# Fitting a small binder to a nuclear transport factor 2 family protein

How do you cover greasy side chains without stranding the polar groups among them? This site, on a nuclear transport factor 2 family protein from Chloroflexota, mixes leucines and phenylalanines with threonines and charges of both signs. Burying carbon is generally favorable, but a polar group that loses its water needs a new partner.

The target sequence: MDYLQQVNMVEDYLKSLNNFDLDQYLLLFTPDCVVNDPYGSAEFRGENGQRKFFTGMTETWHFFEMRTDSVYPGGNDRLAVRWSVSGTAKNAKTAEFSGISVFQFAGDKISRLDAYWHLGNMLAQIRE

The starting design, a 64-residue minibinder: MTFEIPEENKNDPEIVRISRELNALYADPDADPEETRRVAKALLRRAIRRGDPNLFMQVIQAMD

Backbone model:
């Protein structure tokens, strides 16, 4: 997968989350994919893992807008991305947060995603 | 499937009550999957209200 294809895959990933489109989200990953999001806190493996992650998204956010801020090439098999999120939680509180993710690819799909961001800081913005 | 309450939450009677309900539903072969999901989502909402990252992730990883 070349650099432009990798960037397009990341944009499809962001779009699937921003549109809360589970079917599109699931299509982006290899069957045995591993998502660490945030890295060191939670690991989501395979389709079942991606469904769990997505339930966390839909149960937290009424509105979710994730955007790429910077993209850094990692050869033919990975891409490093700095991103930002603006979100409105279901309790009407808002959050702004950012992080870095490293995407690894196998064929035309994501095989690994390591996301680095501060979950506690995000939850502190939407807590009651 | 079982949900283990994080150590820091064992003193919250609401979390303990909801967690016991969830585990009873997981142990019941006749349980309505929709009710099981509703109870898991209730626990997730409690984690969000508290701003509790450990409970938040434990509940998400326990969901089906």
């Amino acid at each position: 997968m070349d650099y432009l294809q990798q960037v397009n895959m990341v944009e499809d990933y962001l779009k699937s989350l921003n549109n809360f489109d589970l079917d599109q989200y699931l299509l982006l990953f290899t069957p045995d994919c591993v998502v660490n999001d945030p890295y060191g806190s939670a690991e989501f493996r395979g389709e079942n893992g991606q469904r769990k992650f997505f339930t966390g998204m839909t149960e937290t956010w009424h509105f979710f807008e994730m955007r790429t801020d910077s993209v850094y090439p990692g050869g033919n098999d990975r891409l490093a991305v700095r991103w930002s999120v603006s979100g409105t939680a279901k309790n009407a509180k808002t959050a702004e947060f950012s992080g870095i993710s490293v995407f690894q690819f196998a064929g035309d799909k994501i095989s690994r995603l390591d996301a680095y961001w501060h979950l506690g800081n995000m939850l502190a913005q939407i807590r009651e | 499937m079982t949900f283990e309450i994080p150590e820091e939450n064992k003193n919250d009677p609401e979390i303990v009550r909801i967690s016991r309900e969830l585990n009873a539903l997981y142990a019941d072969p006749d349980a309505d999957p929709e009710e099981t999901r509703r109870v898991a989502k209730a626990l997730l909402r409690r984690a969000i209200r508290r701003g509790d990252p450990n409970l938040f992730m434990q509940v998400i990883q326990a969901m089906d």

Every structure and binding effect here is computed rather than measured. The binder meets the target mainly through its second and third helices. Each trial mutates the running best, initially the starting design, and residues belong to the binder unless marked as the target's.

## Helix 3 and the turn leading into it

Trial 1 combines Arg49Glu, Arg50Ser, Pro53Ala and Met57Phe. The arginines make backbone hydrogen bonds to target Glu128 and Arg127, respectively. Pro53 rests on target Leu119, Gly120 and Leu123, and Met57 on target Ala42 and Leu119. Together, the changes sharply decrease predicted affinity. Phe57 adds contacts with target Pro38 and Phe44, but Ala53 keeps only target Leu119, and Phe56 loses both leucines. Looser packing may be responsible, along with repulsion between Glu49 and target Glu128.

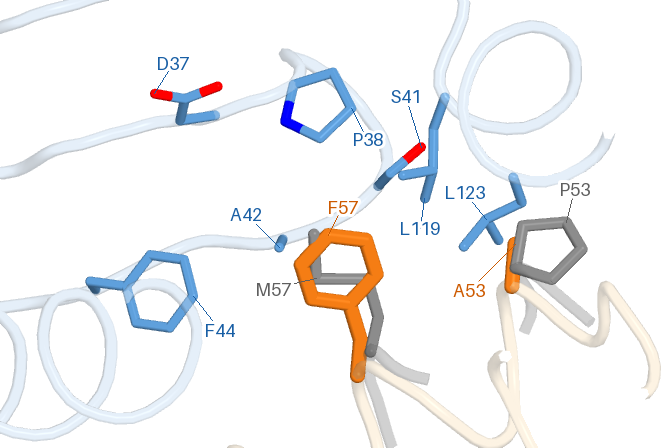
Met57Phe and Pro53Ala, with old side chains gray, new ones orange, and target residues including Pro38, Phe44 and Leu119 blue. Here and below, any dashes link polar atoms that lie close in one sampled model; the text goes by what most predictions agree on, which may be fewer bonds.

Trial 2 pairs Leu44Arg with Phe56Leu. Leu44, in helix 2, touches target Glu59, while Phe56, in helix 3, lies against target Leu119 and Leu123. If both mutations are made, the binder is expected to bind far worse. No reliable arrangement of the complex emerges, so the cause is uncertain, though leucine may be too small to replace the ring.

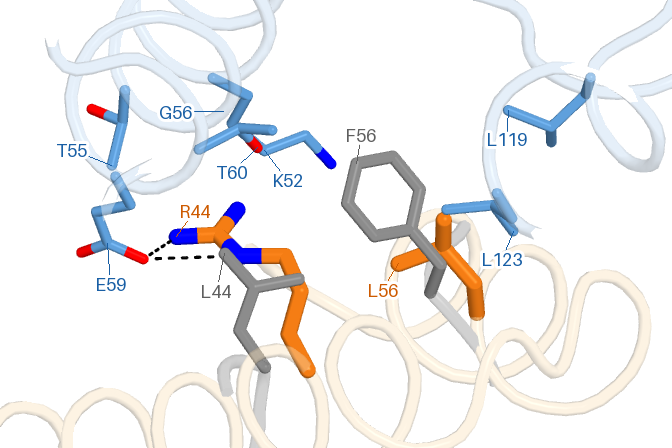
Phe56Leu and Leu44Arg with target Glu59, Thr60, Leu119 and Leu123.

Trial 3 makes Gly51Leu, in the turn that brushes target Leu123 and Arg127, and Phe56Ser, at the ring against the target leucines. Per the model, the pair probably lowers affinity a great deal. The binder has no settled placement, plausibly because serine leaves those leucines uncovered.

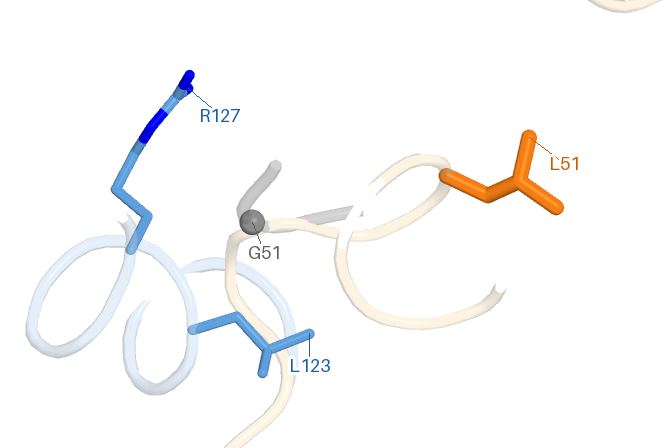
Gly51Leu, overlaid on the earlier pose, near target Leu123 and Arg127.

Trial 4 brings Lys41Glu, Arg49Glu, Gly51Pro and Asp52Glu. Lys41 forms a salt bridge with target Glu59, Arg49 meets target Glu128, and both turn residues graze target Leu123. Against the running best, this is predicted to be a much poorer binder. Its contacts are unresolved, but acids facing target acids could repel, and proline could strain the turn.

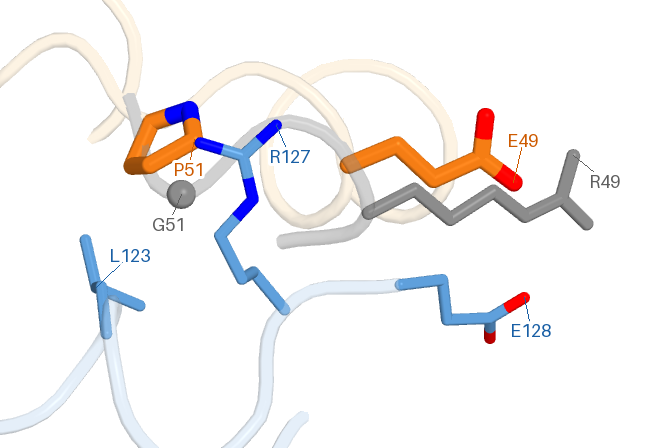
Arg49Glu and Gly51Pro, overlaid on the earlier pose, with target Leu123, Arg127 and Glu128.

Trial 5 tests Arg50Met, where the backbone bonds to target Arg127, and Phe56Asn, facing the target leucines. With these mutations, the modelled complex seems far more loosely bound. No dependable pose appears, and a small polar group again seems a poor substitute for the ring.

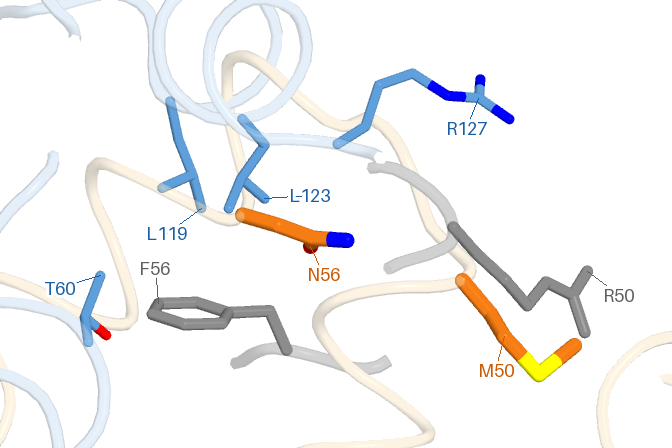
Phe56Asn and Arg50Met, overlaid on the earlier pose, with target Leu119, Leu123 and Arg127.

## The loops and the end of helix 2

Trial 6 changes two loop acids through Asp52Gly and Asp64Tyr. Asp52 skims target Leu123, and Asp64 has no lasting partner. The predicted result is a large setback. Gly52 still skims that leucine, Tyr64 just reaches target Lys52, and Arg45 gains a salt bridge with target Glu59. These contacts do not explain the loss.

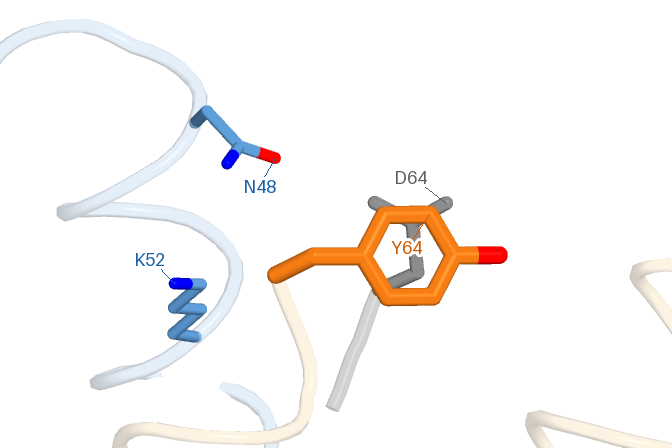
Asp64Tyr near target Asn48 and Lys52.

Trial 7 makes Thr36Val and Ile48Ala in helix 2. Thr36 has no regular target contact, whereas Ile48 nestles against target Thr60 and Ile126. The changes greatly decrease the binder's computed affinity. Val36 remains unengaged and Ala48 only grazes target Leu123, Ile126 and Arg127, so lost hydrophobic bulk is a plausible cause, though it is not tested alone.

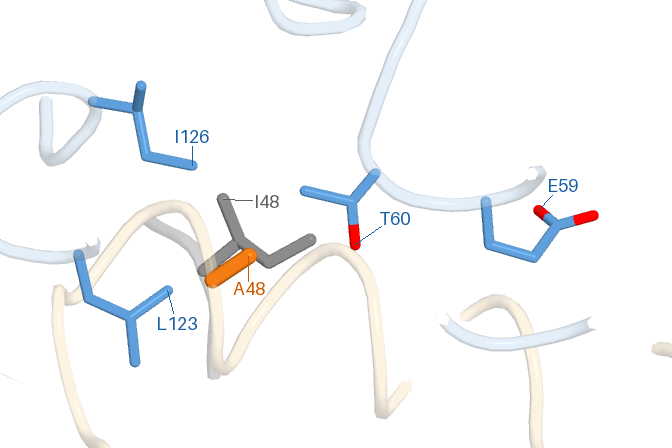
Ile48Ala among target Thr60, Leu123 and Ile126.

Trial 8 joins Asp52Tyr, at the fringe of target Leu123, with Gln61Glu. Gln61, in helix 3, touches target Ala42, hydrogen-bonds to the backbone of target Glu43 and makes a backbone hydrogen bond to target Lys52. If both are made, binding should be far worse, by the model's estimate. The pose is uncertain. One possibility is that glutamate, lacking glutamine's donor group, cannot maintain the bond to the target strand.

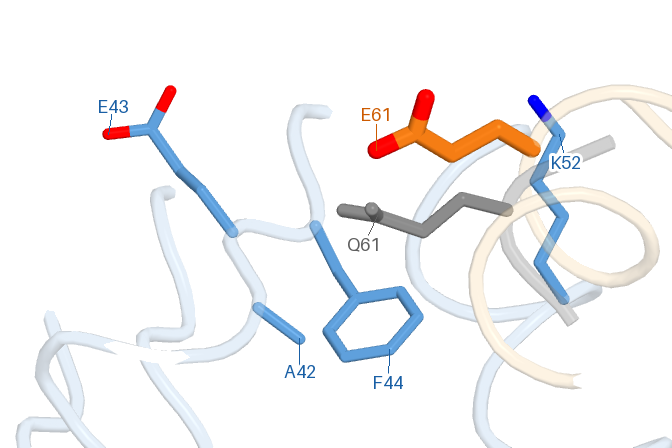
Gln61Glu, overlaid on the earlier pose, with target Ala42, Glu43, Phe44 and Lys52.

Trial 9 introduces Arg50Tyr and Gly51Ser. Arg50 bonds through its backbone to target Arg127, and Gly51 lightly touches target Leu123 and Arg127. Per the model, the pair probably lowers affinity. Ser51 presses on both and hydrogen-bonds to the backbone of target Ala124. However, Tyr50 loses its bond, and Ile48, Ile60 and Met63 lose contact with target Thr60, Lys52 and Thr55, respectively. The new fit at the turn may come at the expense of packing elsewhere.

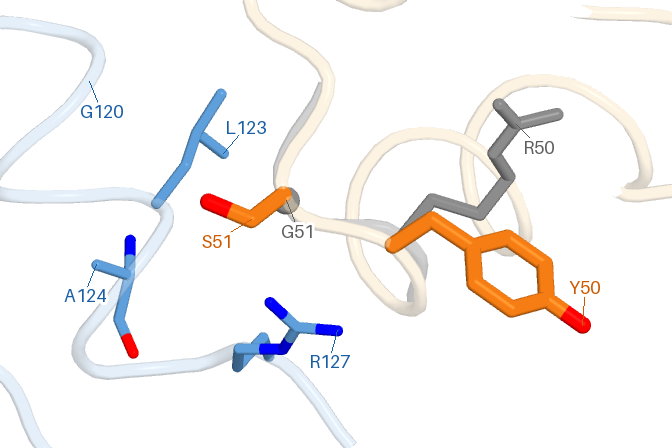
Gly51Ser and Arg50Tyr with target Leu123, Ala124 and Arg127.

## The center of the interface

Trial 10 combines Ile48Ala, Phe56Leu, Met57Leu and Ile60Leu. Between them, the first three residues cover target Ala42, Thr60, Leu119, Leu123 and Ile126, while Ile60 meets target Phe44, Lys52 and Gly56. Against the running best, the prediction is a far poorer binder. It finds no clear placement despite staying nonpolar, suggesting that size and shape matter as well as greasiness.

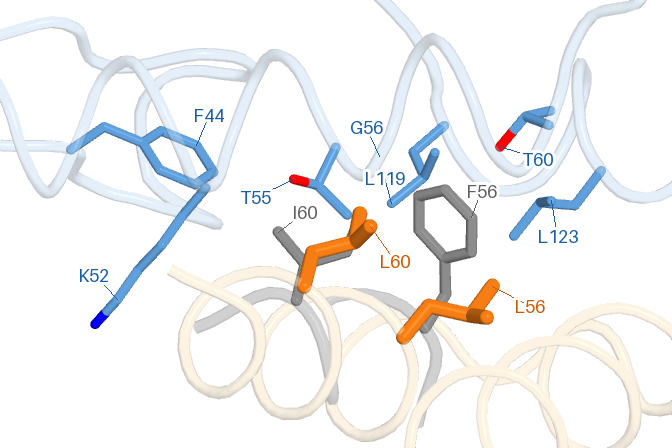
Ile60Leu and Phe56Leu, overlaid on the earlier pose, with target Phe44, Gly56, Leu119 and Leu123.

Trial 11 pairs Arg49Lys, beside target Glu128, with Phe56Tyr, against target Leu119 and Leu123. With these mutations, the modelled complex seems more tightly bound, and it becomes the running best. Both positions keep their contacts, and Tyr56 adds a hydrogen bond to target Thr60. Gln61 also gains target Phe44, while Ile60 leaves target Lys52. Tyrosine plausibly suits this spot by covering the leucines while partnering a hydroxyl, although Lys49 may contribute.

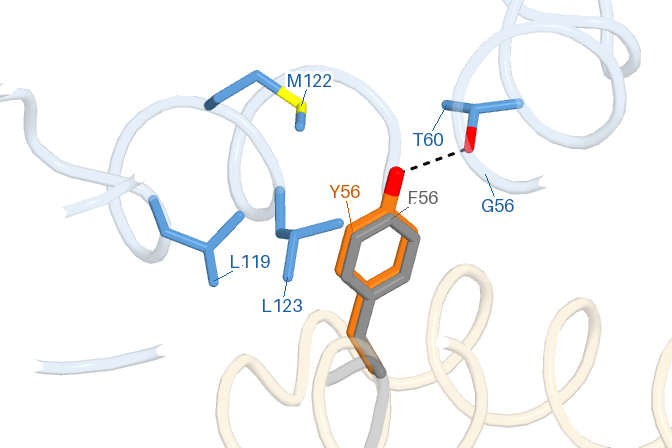
Phe56Tyr with target Thr60, Leu119 and Leu123.

Trial 12 tests Arg38Ala, which has no stable target contact, and Ile60Val, over target Phe44 and Gly56. The computed verdict is a neutral change, and neither is kept. Val60 holds both contacts and Met57 now reaches target Phe44, so the shorter branched side chain appears sufficient.

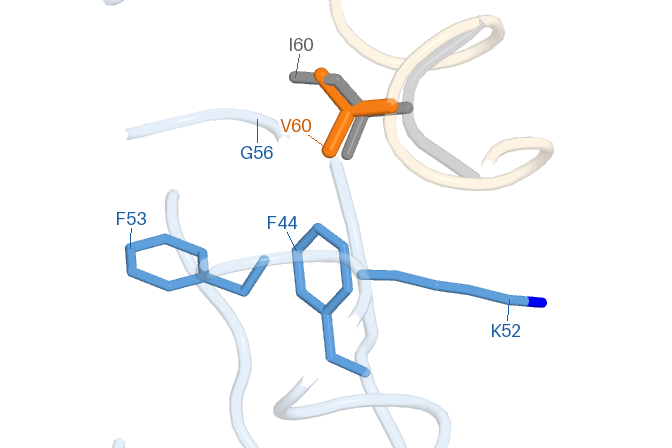
Ile60Val near target Phe44, Lys52 and Gly56.

## Helix 2 and its surroundings

Trial 13 makes Ile15Val in helix 1 and Arg46Leu in helix 2, neither at a position that consistently touches the target. The changes increase the binder's predicted affinity, and both join the running best. The new residues stay out of contact too, so the interface offers no explanation. An effect on the binder's own fold is possible.

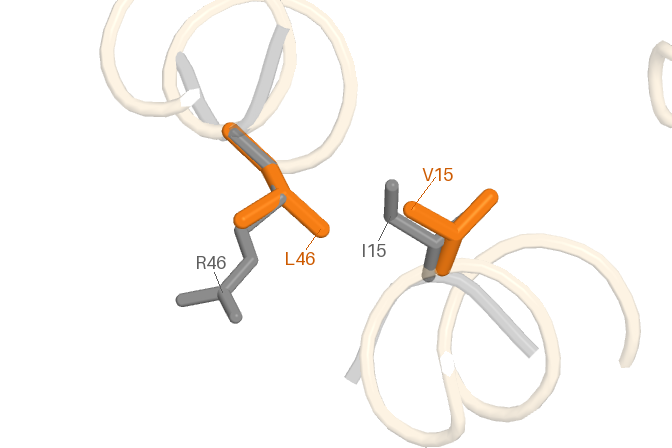
Ile15Val and Arg46Leu, with no target residue close enough to draw.

Trial 14 tries Leu44His and Lys49Glu. Leu44 leans on target Glu59, and Lys49 pairs backbone to backbone with target Glu128. If both are made, the binder is expected to bind worse. His44 hydrogen-bonds to target Thr60, which Ile48 no longer touches. Glu49 leaves target Glu128 for a backbone bond to target Arg127, perhaps reflecting repulsion between acids.

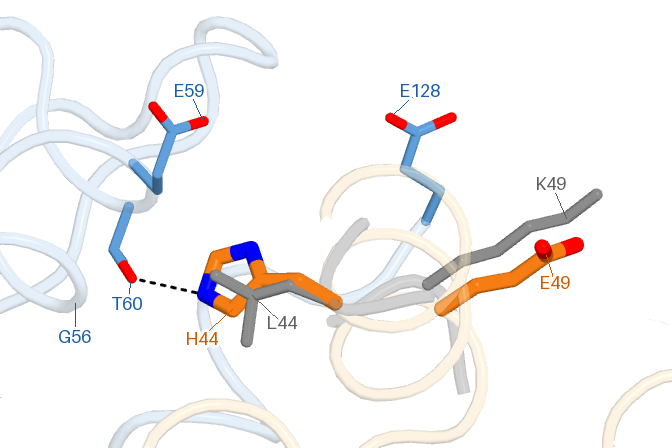
Leu44His and Lys49Glu with target Glu59, Thr60 and Glu128.

Trial 15 combines Asp30Gly, in a loop with no steady partner, and Lys41Arg, at the salt bridge to target Glu59. Per the model, affinity probably stays about the same, so the running best stands. Arg41 preserves the bridge, suggesting that either positive side chain serves. Target Thr60 trades packing with Ile48 for packing with Tyr56.

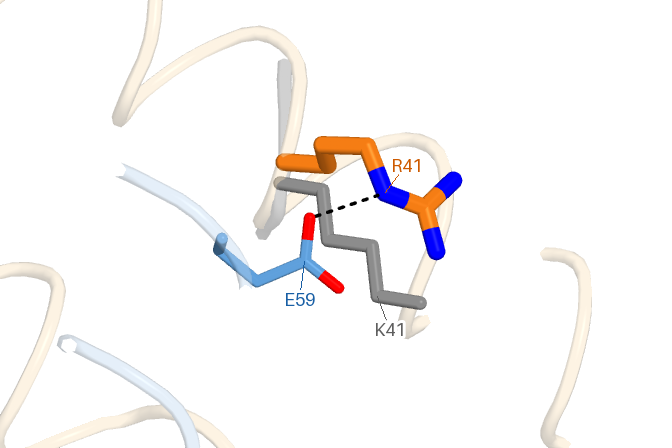
Lys41Arg beside target Glu59.

## Helix 3 and the binder's tail

Trial 16 brings Gly51Ser, Asp52Asn, Tyr56Phe and Gln61Thr. The turn residues skim target Leu123, Tyr56 bonds to target Thr60, and Gln61 bonds to the backbone of target Glu43. Against the running best, this is predicted to leave a much poorer binder. Ser51 bonds to target Ala124, but both of those earlier bonds vanish, as do the backbone bonds from Lys49 and Arg50 to the target's tail. The combined loss probably outweighs the gain.

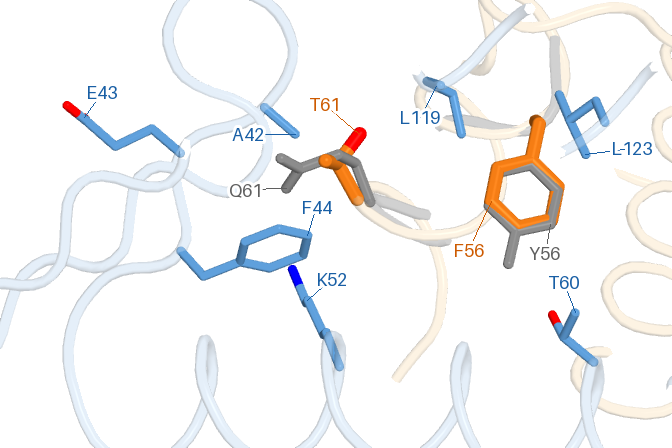
Tyr56Phe and Gln61Thr with target Glu43, Phe44, Thr60 and Leu119.

Trial 17 makes Met1Pro, Ala40Lys, Lys41Arg and Ile60Val. Met1 and Ala40 lack regular partners, Lys41 bridges to target Glu59, and Ile60 covers target Phe44 and Gly56. With this set, the computed complex seems more tightly bound, and all four are carried forward. Arg41 touches target Glu59 without the salt bridge, Val60 keeps its packing, and Asp64 gains a backbone hydrogen bond to target Thr55. Lys41Arg and Ile60Val each appeared in neutral trials, so Pro1 and Lys40, still out of contact, or the combination may be responsible.

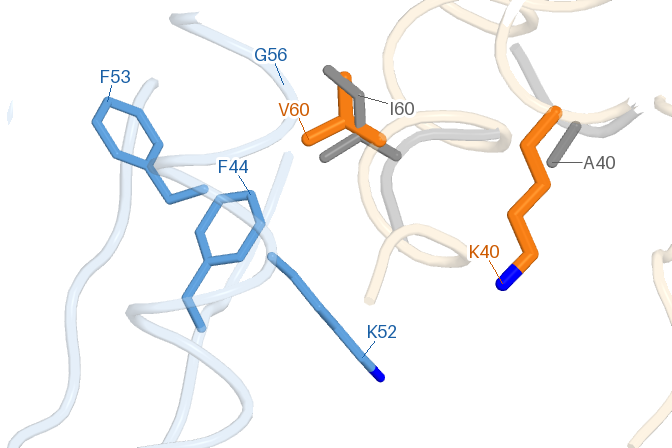
Ile60Val and Ala40Lys, shown with target Phe44, Lys52 and Gly56.

Trial 18 pairs Lys49Arg, at target Glu128, with Tyr56Lys, at target Thr60, Leu119 and Leu123. In sum, the prediction is a major setback. No trustworthy pose remains. Since the starting design accommodates Arg49, suspicion falls on replacing the ring with a charge beside the target leucines.

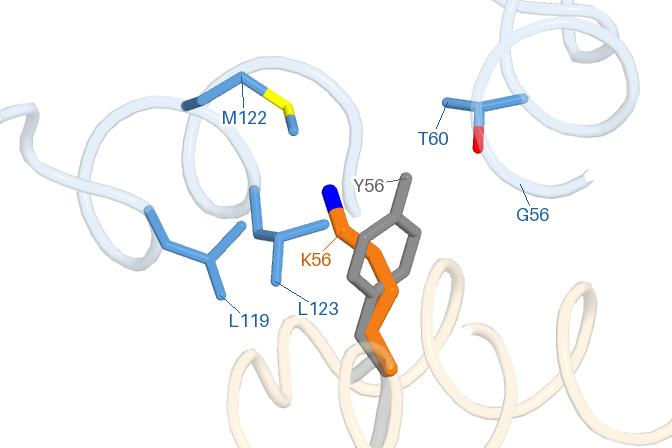
Tyr56Lys, overlaid on the earlier pose, with target Thr60, Leu119 and Leu123.

Trial 19 introduces Arg41Tyr, Lys49Trp, Met63Asp and Asp64Trp. Arg41 touches target Glu59, Lys49 meets target Glu128, and both tail residues engage target Thr55. The changes steeply decrease predicted affinity. Tyr41 lies against target Thr55 and Glu59, Trp49 keeps the backbone bond, and Asp63 forms a salt bridge with target Lys52. The tail all but releases target Thr55, which may hurt, as may removing positive charges near target acids.

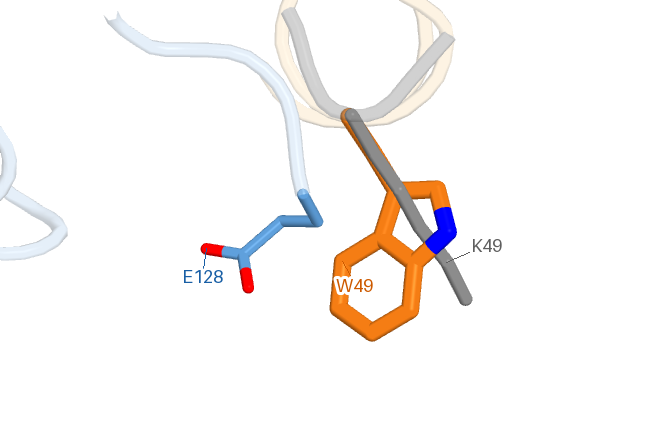
Lys49Trp beside target Glu128.

## The whole interface

The overall best is the design from trial 17, carrying Met1Pro, Ile15Val, Ala40Lys, Lys41Arg, Arg46Leu, Arg49Lys, Phe56Tyr and Ile60Val. It is predicted to bind far better than the start, with a confidently modelled interface.

Its sequence: PTFEIPEENKNDPEVVRISRELNALYADPDADPEETRRVKRALLRLAIKRGDPNLYMQVVQAMD

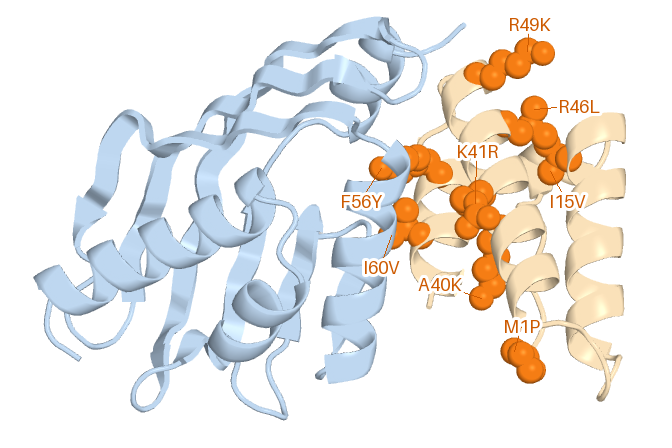
The final complex, with the target pale blue, the binder pale orange and side chains that differ from the start as orange spheres.

The predictions favor an aromatic ring at binder position 56, preferably tyrosine, which covers target Leu119 and Leu123 while bonding to target Thr60. Around it they favor fitted nonpolar side chains: Ile48 against target Ile126, Pro53 and Met57 against target Leu119, and valine or isoleucine at 60 over target Phe44 and Gly56.

At the rim, they favor Gln61 bonding to the backbone of target Glu43, lysine or arginine at 41 and 49 near target Glu59 and Glu128, and backbone bonds from 49 and 50 to the target's tail. The best design also retains Leu44 on target Glu59, the Gly51 and Asp52 turn, and Met63 and Asp64 at target Thr55.

They disfavor nonaromatic residues at 56, alanine at 48 or 53, and acids at 41, 49 or 61. Because every trial changes several residues together, each of these preferences is an inference from combinations.